Side-chain replacements in a minibinder against an Acidocella response regulator receiver protein

The target, a response regulator receiver protein from Acidocella or possibly one domain of it, has this sequence: MAESRPLVLVHSDEEPVGQALRFALALEGVEVGLCASGSALLARRDLSLAVCLVLRHAPPQLDGCALAALVRQAGVAARVLLLAPSLSPQMQAQARAAGVWLVLETPVQGDVLVETIVACVPGRRDYVESLKEQTG

The starting design, an 83-residue minibinder, has this sequence: MKVYWIVLLRKEDAEKVKGKEIPGRVSSKDLELLVRVDADEKIKSSEEAKEVLGLSGEILYVKEFDSEEKARKAVELFKELNR

The site follows a target helix from Glu15 to Glu28, with a largely nonpolar face formed by Pro16, Ala20, Phe23, Ala24 and Leu27. Loop residue Glu14 precedes it, and a neighboring patch includes Gln109, Gly110, Asp111 and Val114. The binder meets this surface mainly with its strands and second helix.

All structures and binding effects described here are computed, not measured. Each variant is built on the incumbent, the best design so far, and compared with it. Replacements always refer to the binder.

1. With p.Leu31Met and p.Tyr61Arg, the modelled interaction gets much weaker. Met31 keeps the target's Gln19 but trades Pro16 for Ala20. Arg61 still touches the target's Ala24 and Val114, as the tyrosine does, and forms salt bridges with Glu28 and Asp111. Elsewhere, binder Leu81 loses its backbone hydrogen bond to target Arg22. The new charge pairs may be too exposed to water to repay the altered packing. The starting design stays.

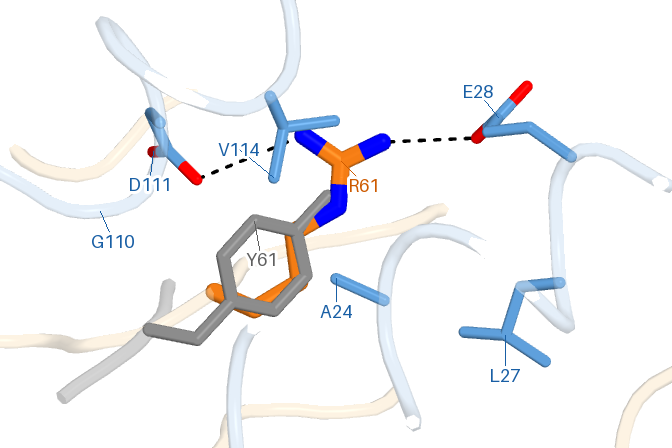
p.Tyr61Arg beside target Ala24, Glu28, Asp111 and Val114, with the old side chain gray, the new one orange and target residues blue. Only one of the repeated predictions is pictured each time, with dashes for its possible hydrogen bonds; only those that persist from model to model count as bonds in the text.

2. The pair p.Arg10Asp and p.Ala74Ile is predicted to weaken binding. Asp10 gives up arginine's salt bridge with target Glu14, as expected when an acid replaces a base. Ile74 keeps target Leu27 and reaches Val128, but the pose shifts: binder Tyr61 gains a hydrogen bond to target Glu28, while binder Leu77 leaves target Ala26 and Leu27. Either the lost charge pair or the added bulk could be responsible.

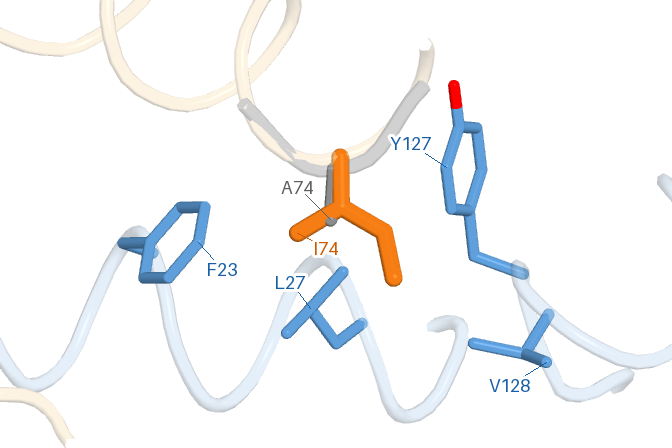
p.Ala74Ile with target Phe23, Leu27 and Val128, the old binder superimposed on the new pose.

3. Predicted affinity decreases sharply with p.Tyr61Leu and p.Phe78Glu. The variant has no reliable placement on the target, so only the old contacts can guide an explanation. Tyr61 spans the target's Ala24, Asp111 and Val114, and Phe78 lies against its Phe23. Leucine has a shorter reach, and glutamate would bring a charge into nonpolar surroundings, where shedding water is costly.

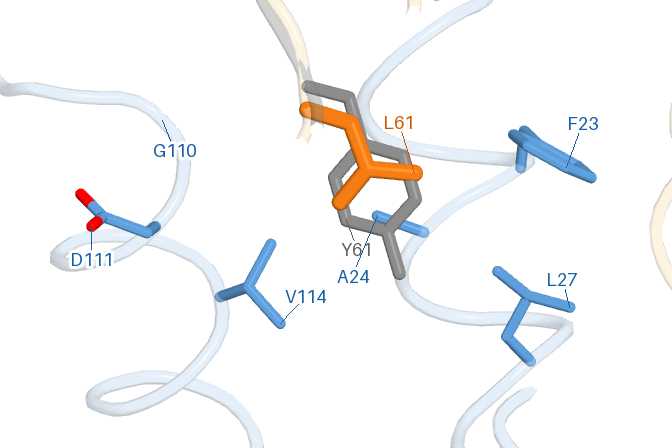
p.Tyr61Leu near target Ala24, Asp111 and Val114.

4. Combining p.Leu60Ile with p.Phe78Met is predicted to destabilize the complex severely, leaving its arrangement uncertain. In the incumbent, Leu60 covers target Pro16 and Ala20, while Phe78 meets target Phe23. Both replacements remain hydrophobic, but isoleucine branches closer to the backbone and methionine lacks a flat ring. Shape therefore seems to matter at one or both positions.

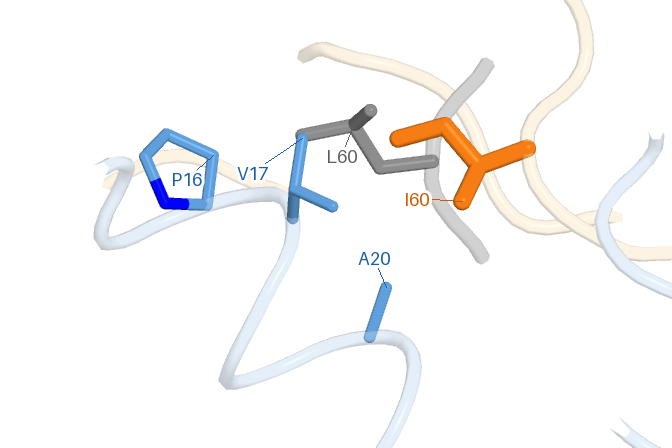
p.Leu60Ile near target Pro16, Val17 and Ala20.

5. The variant carrying p.Leu8Trp and p.Asn82Tyr ranks far worse, and no dependable binding mode emerges. Leu8 sits against the target's Ala20 and Phe23, whereas Asn82 only grazes Gln19 and Phe23. Large rings at these positions may crowd the target helix, especially where leucine already fills the space.

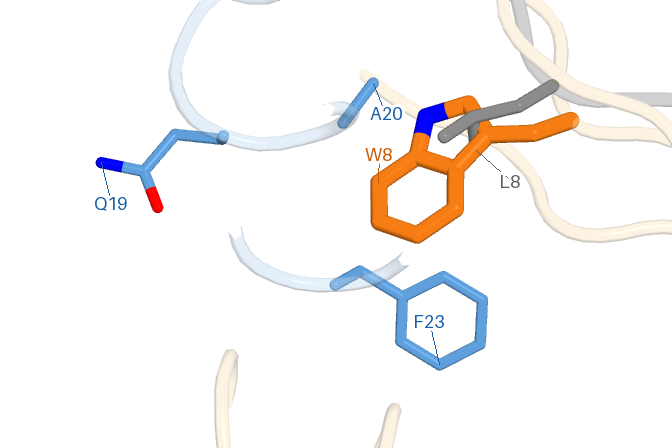
p.Leu8Trp near target Gln19, Ala20 and Phe23.

6. Together, p.Leu31Tyr and p.Leu77Asn are predicted to weaken binding greatly, and the new contacts cannot be assigned with confidence. Leu31 rests on target Pro16 and Gln19, where tyrosine may be too large. Leu77 covers target Phe23, Ala26 and Leu27, a nonpolar patch that offers little to asparagine's polar amide.

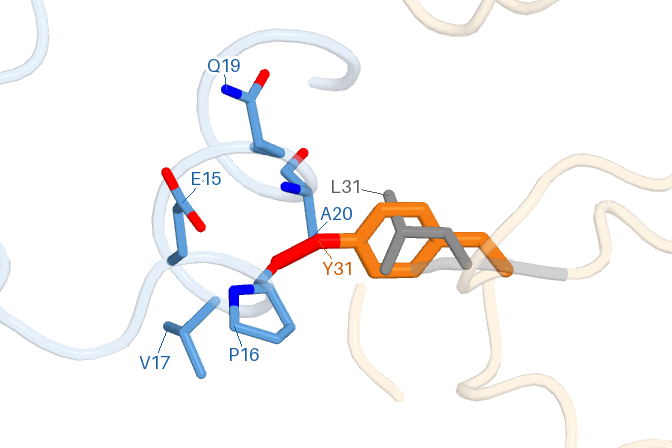
p.Leu31Tyr near target Pro16, Gln19 and Ala20.

7. With p.Lys44Arg and p.Phe78Ile, predicted affinity decreases steeply and the binder's placement becomes uncertain. Lys44 only brushes target Asp111, and arginine preserves its charge. That makes the loss of the Phe78 ring beside target Phe23 the likelier cause, in keeping with variants 3 and 4, although none changes Phe78 alone.

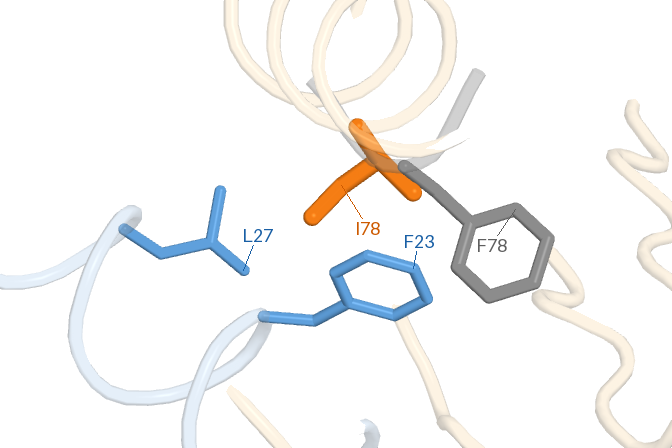
p.Phe78Ile near target Phe23 and Leu27.

8. Introducing p.Lys63Leu and p.Ala74Val makes the modelled interaction much weaker. Lysine's salt bridge with target Glu28 disappears, and Leu63 scarcely reaches target Leu27. Val74 adds target Phe23 to alanine's contact with Leu27, and binder Arg10 and Leu31 also gain packing. These additions apparently cannot offset the missing charge pair, or valine, a poorer helix former than alanine, carries its own cost.

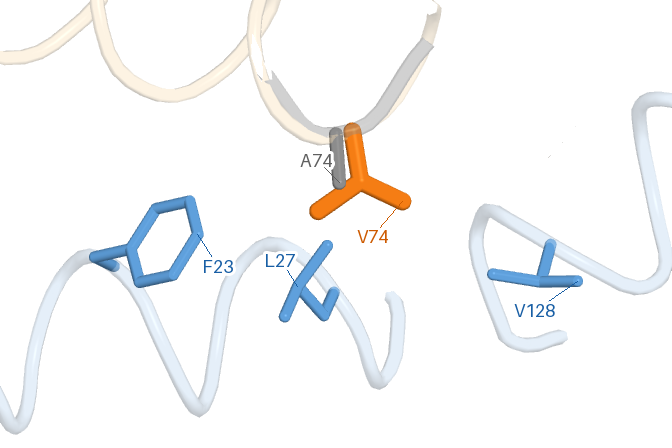
p.Ala74Val with target Phe23, Leu27 and Val128, the old binder superimposed on the new pose.

9. The replacements p.Glu47Gln and p.Leu60Phe leave predicted affinity about the same. Gln47 loses glutamate's marginal contact with target Gln109. Phe60 keeps target Ala20 and exchanges Pro16 for Val17, while binder Tyr61 gains packing on target Leu27 and a hydrogen bond to Glu28. Position 60 appears to have room for a ring, but the starting design remains the incumbent.

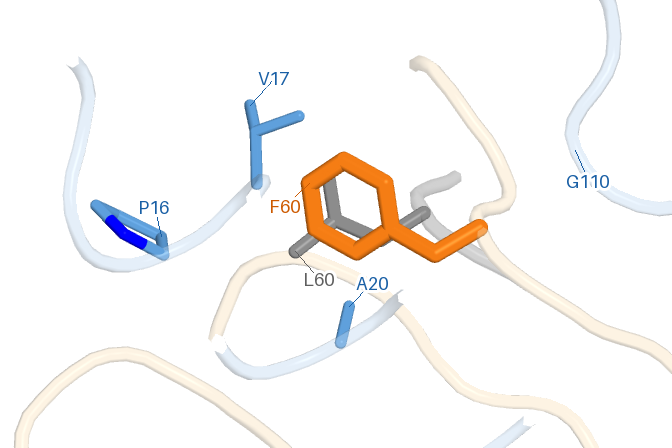
p.Leu60Phe near target Pro16, Val17 and Ala20.

10. A variant with p.Ile6Gln and p.Arg10Leu ranks worse. Gln6 makes only glancing contact with target Phe23, which isoleucine covers. Leu10 lies against target Pro16 but cannot keep the salt bridge to Glu14. Binder Ser46 gains hydrogen bonds to target Gln109 and Asp111, apparently too little compensation. As in variant 2, removing Arg10 accompanies a setback without being its proven cause.

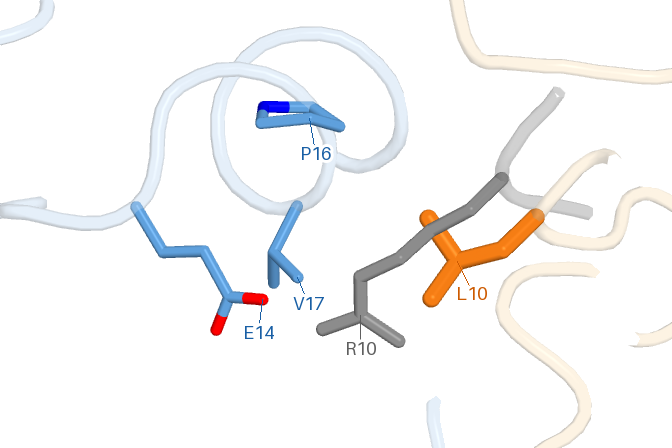
p.Arg10Leu near target Glu14, Pro16 and Val17.

11. The combination of p.Gly24Glu and p.Leu77Ile is predicted to strengthen binding. Binder position 24, in the second strand, has no lasting target contact before or after. Ile77 keeps the target's Phe23 and Leu27 but lets go of Ala26. The contacts do not explain the gain; isoleucine might fit more snugly, or replacing a flexible glycine might steady the strand. Both replacements carry forward in the new incumbent.

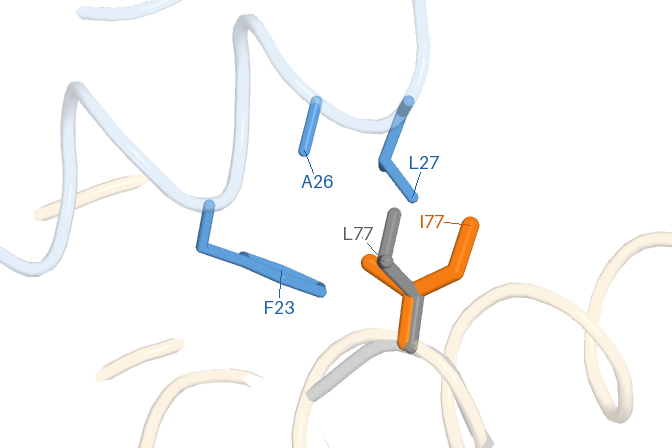
p.Leu77Ile near target Phe23, Ala26 and Leu27.

12. With p.Tyr61Asn and p.Lys63Asn, the modelled interaction gets weaker. Tyr61 in the incumbent covers the target's Ala24, Gly110, Asp111 and Val114; the shorter Asn61 touches Phe23 instead. Asn63 meets target Leu27 and forfeits the Glu28 salt bridge. Binder Leu31 and Ala74 also lose contacts. Small, neutral amides seem unable to supply the ring's coverage or lysine's charge.

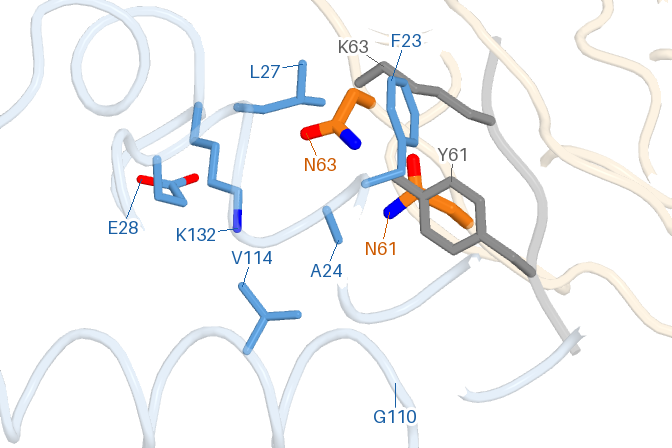
p.Tyr61Asn and p.Lys63Asn with target Phe23, Ala24, Leu27, Glu28 and Val114.

13. Pairing p.Ala74Lys with p.Phe78Met is predicted to destabilize the complex greatly, and no trustworthy pose results. A long, charged side chain takes the place of the alanine against target Leu27, while the ring against target Phe23 is removed. Both plausibly disturb the nonpolar center of the interface.

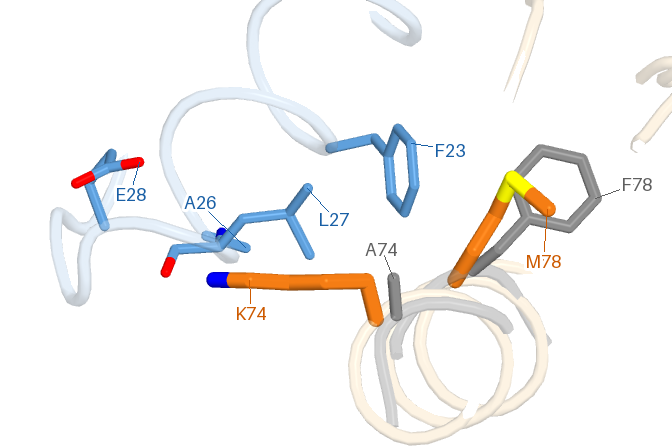
p.Ala74Lys and p.Phe78Met with target Phe23, Ala26 and Leu27, the variant superimposed on the earlier design's pose.

14. Predicted affinity increases with p.Lys18Glu and p.Val35Tyr. Neither position, one in a loop and one in the third strand, contacts the target consistently before or after, so the interface offers no direct explanation. An effect on the binder's own fold or charge distribution is possible. This variant becomes the incumbent, retaining the replacements from variant 11.

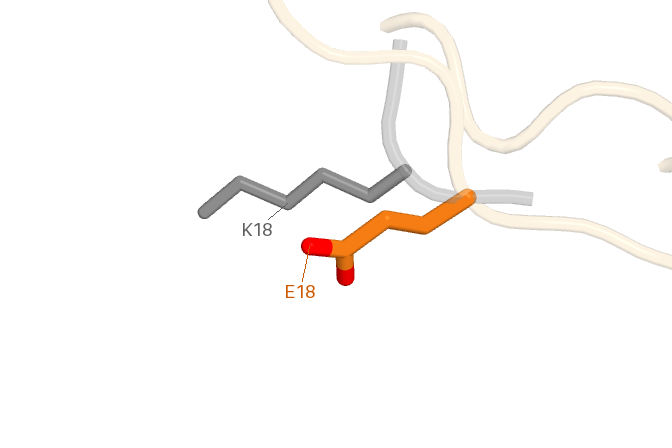
p.Lys18Glu, with the old binder superimposed on the new pose and no target residue near enough to draw.

15. Adding p.Lys42Leu and p.Ser46Pro leaves the modelled interaction essentially unchanged. Loop position 42 stays clear of the target with either side chain. Pro46, in the first helix, just brushes target Gln109, where serine has no regular contact. These peripheral positions seem tolerant, and the incumbent stays.

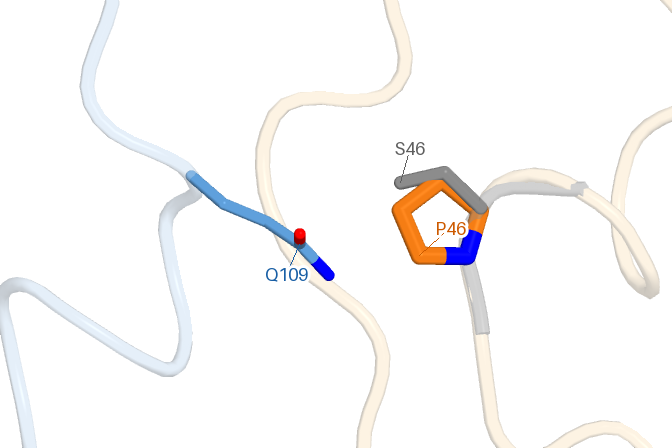
p.Ser46Pro beside target Gln109.

16. The replacements p.Ala49Leu and p.Glu51Lys are predicted to weaken binding. Both lie in the binder's first helix, and neither the old nor the new residues hold a target contact. The cause is therefore unclear, though extra bulk or a reversed charge could disturb the binder internally.

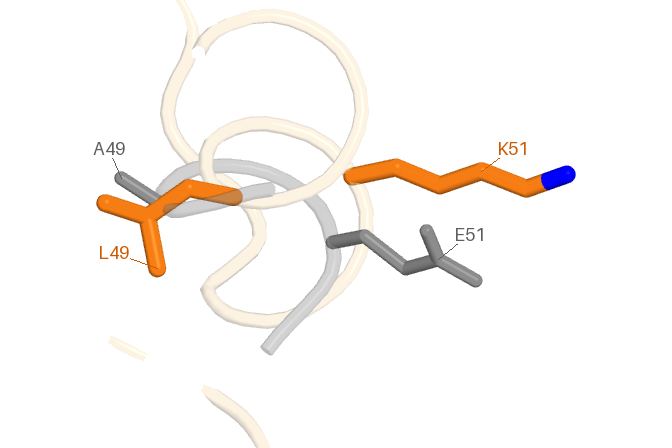
p.Ala49Leu and p.Glu51Lys, with no target residue near enough to draw.

17. With p.Ala74Met and p.Leu81Glu, the design ranks far worse. Met74 touches target Leu27, just as alanine does. Leu81 lies against the target's Arg22 and Phe23, but Glu81 only skims Phe23 and Ala26 and forms no salt bridge with Arg22. Lost nonpolar packing is a plausible cause, though methionine's bulk may contribute.

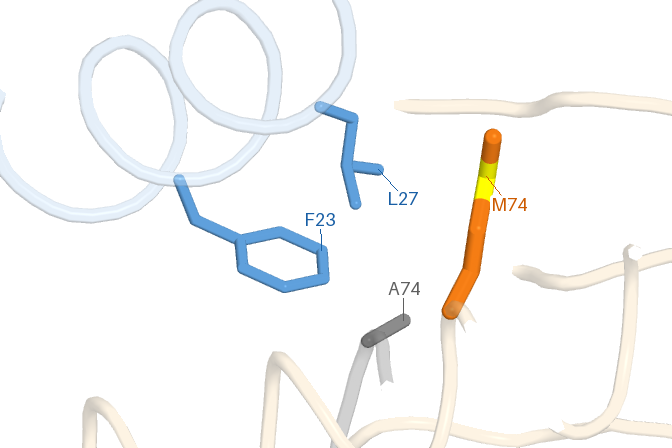
p.Ala74Met near target Phe23 and Leu27.

18. Predicted affinity decreases sharply with p.Ala74Val and p.Leu81Ala. Val74 again reaches target Phe23 as well as Leu27, while Ala81 loses leucine's hold on Arg22 and Phe23. Binder Ile6, Leu33 and Ile77 also lose Phe23, although binder Ser46 gains contacts with target Gln109 and Asp111. The cluster around Phe23 appears to loosen as a whole, through either replacement or both.

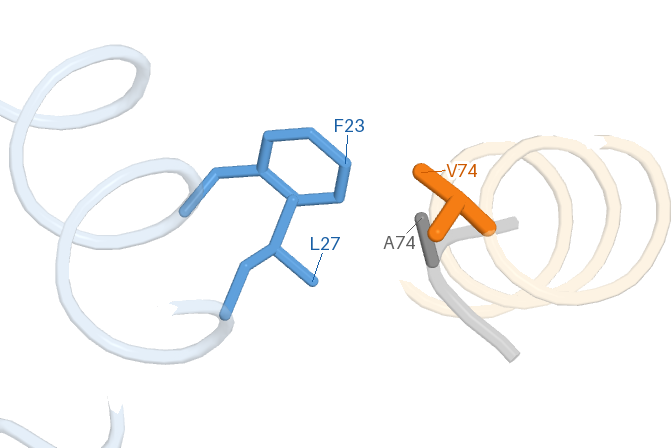
p.Ala74Val near target Phe23 and Leu27.

The best design overall is variant 14, which ranks far better than the start and has a confidently predicted interface. It carries p.Lys18Glu, p.Gly24Glu, p.Val35Tyr and p.Leu77Ile, and its sequence is: MKVYWIVLLRKEDAEKVEGKEIPERVSSKDLELLYRVDADEKIKSSEEAKEVLGLSGEILYVKEFDSEEKARKAVEIFKELNR

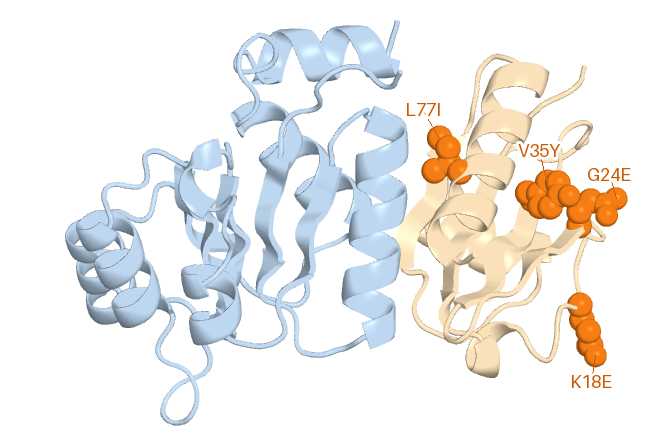
The final complex, with the target pale blue, the binder pale orange and side chains that differ from the start as orange spheres.

The predictions favor a close-fitting hydrophobic cluster around the target's Phe23, supplied by binder Ile6, Leu8, Leu33, Ile77, Phe78 and Leu81. They favor a ring at binder position 78, nonpolar side chains of leucine's size at 77 and 81, and a small alanine at 74 against target Leu27. Along the same target helix, binder Leu31 covers Pro16 and Gln19, and position 60 accepts leucine or phenylalanine over Ala20. Binder Tyr61 bridges to the target's Gly110 and Val114 from Ala24.

At the ends of this strip, the predictions favor positive side chains: binder Arg10 for target Glu14 and Lys63 for target Glu28. Binder Asp30 sits near the like-charged target Glu15, a possible liability that remains untested.

The changes to avoid, on these predictions, are polar or charged residues in the Phe23 cluster, added bulk at 74, loss of the rings at 61 and 78, and removal of either salt bridge. Because replacements come in pairs, each preference is an inference. Extra contacts alone do not ensure a better rank, and the gains here come from preserving the interface while changing residues mostly outside it.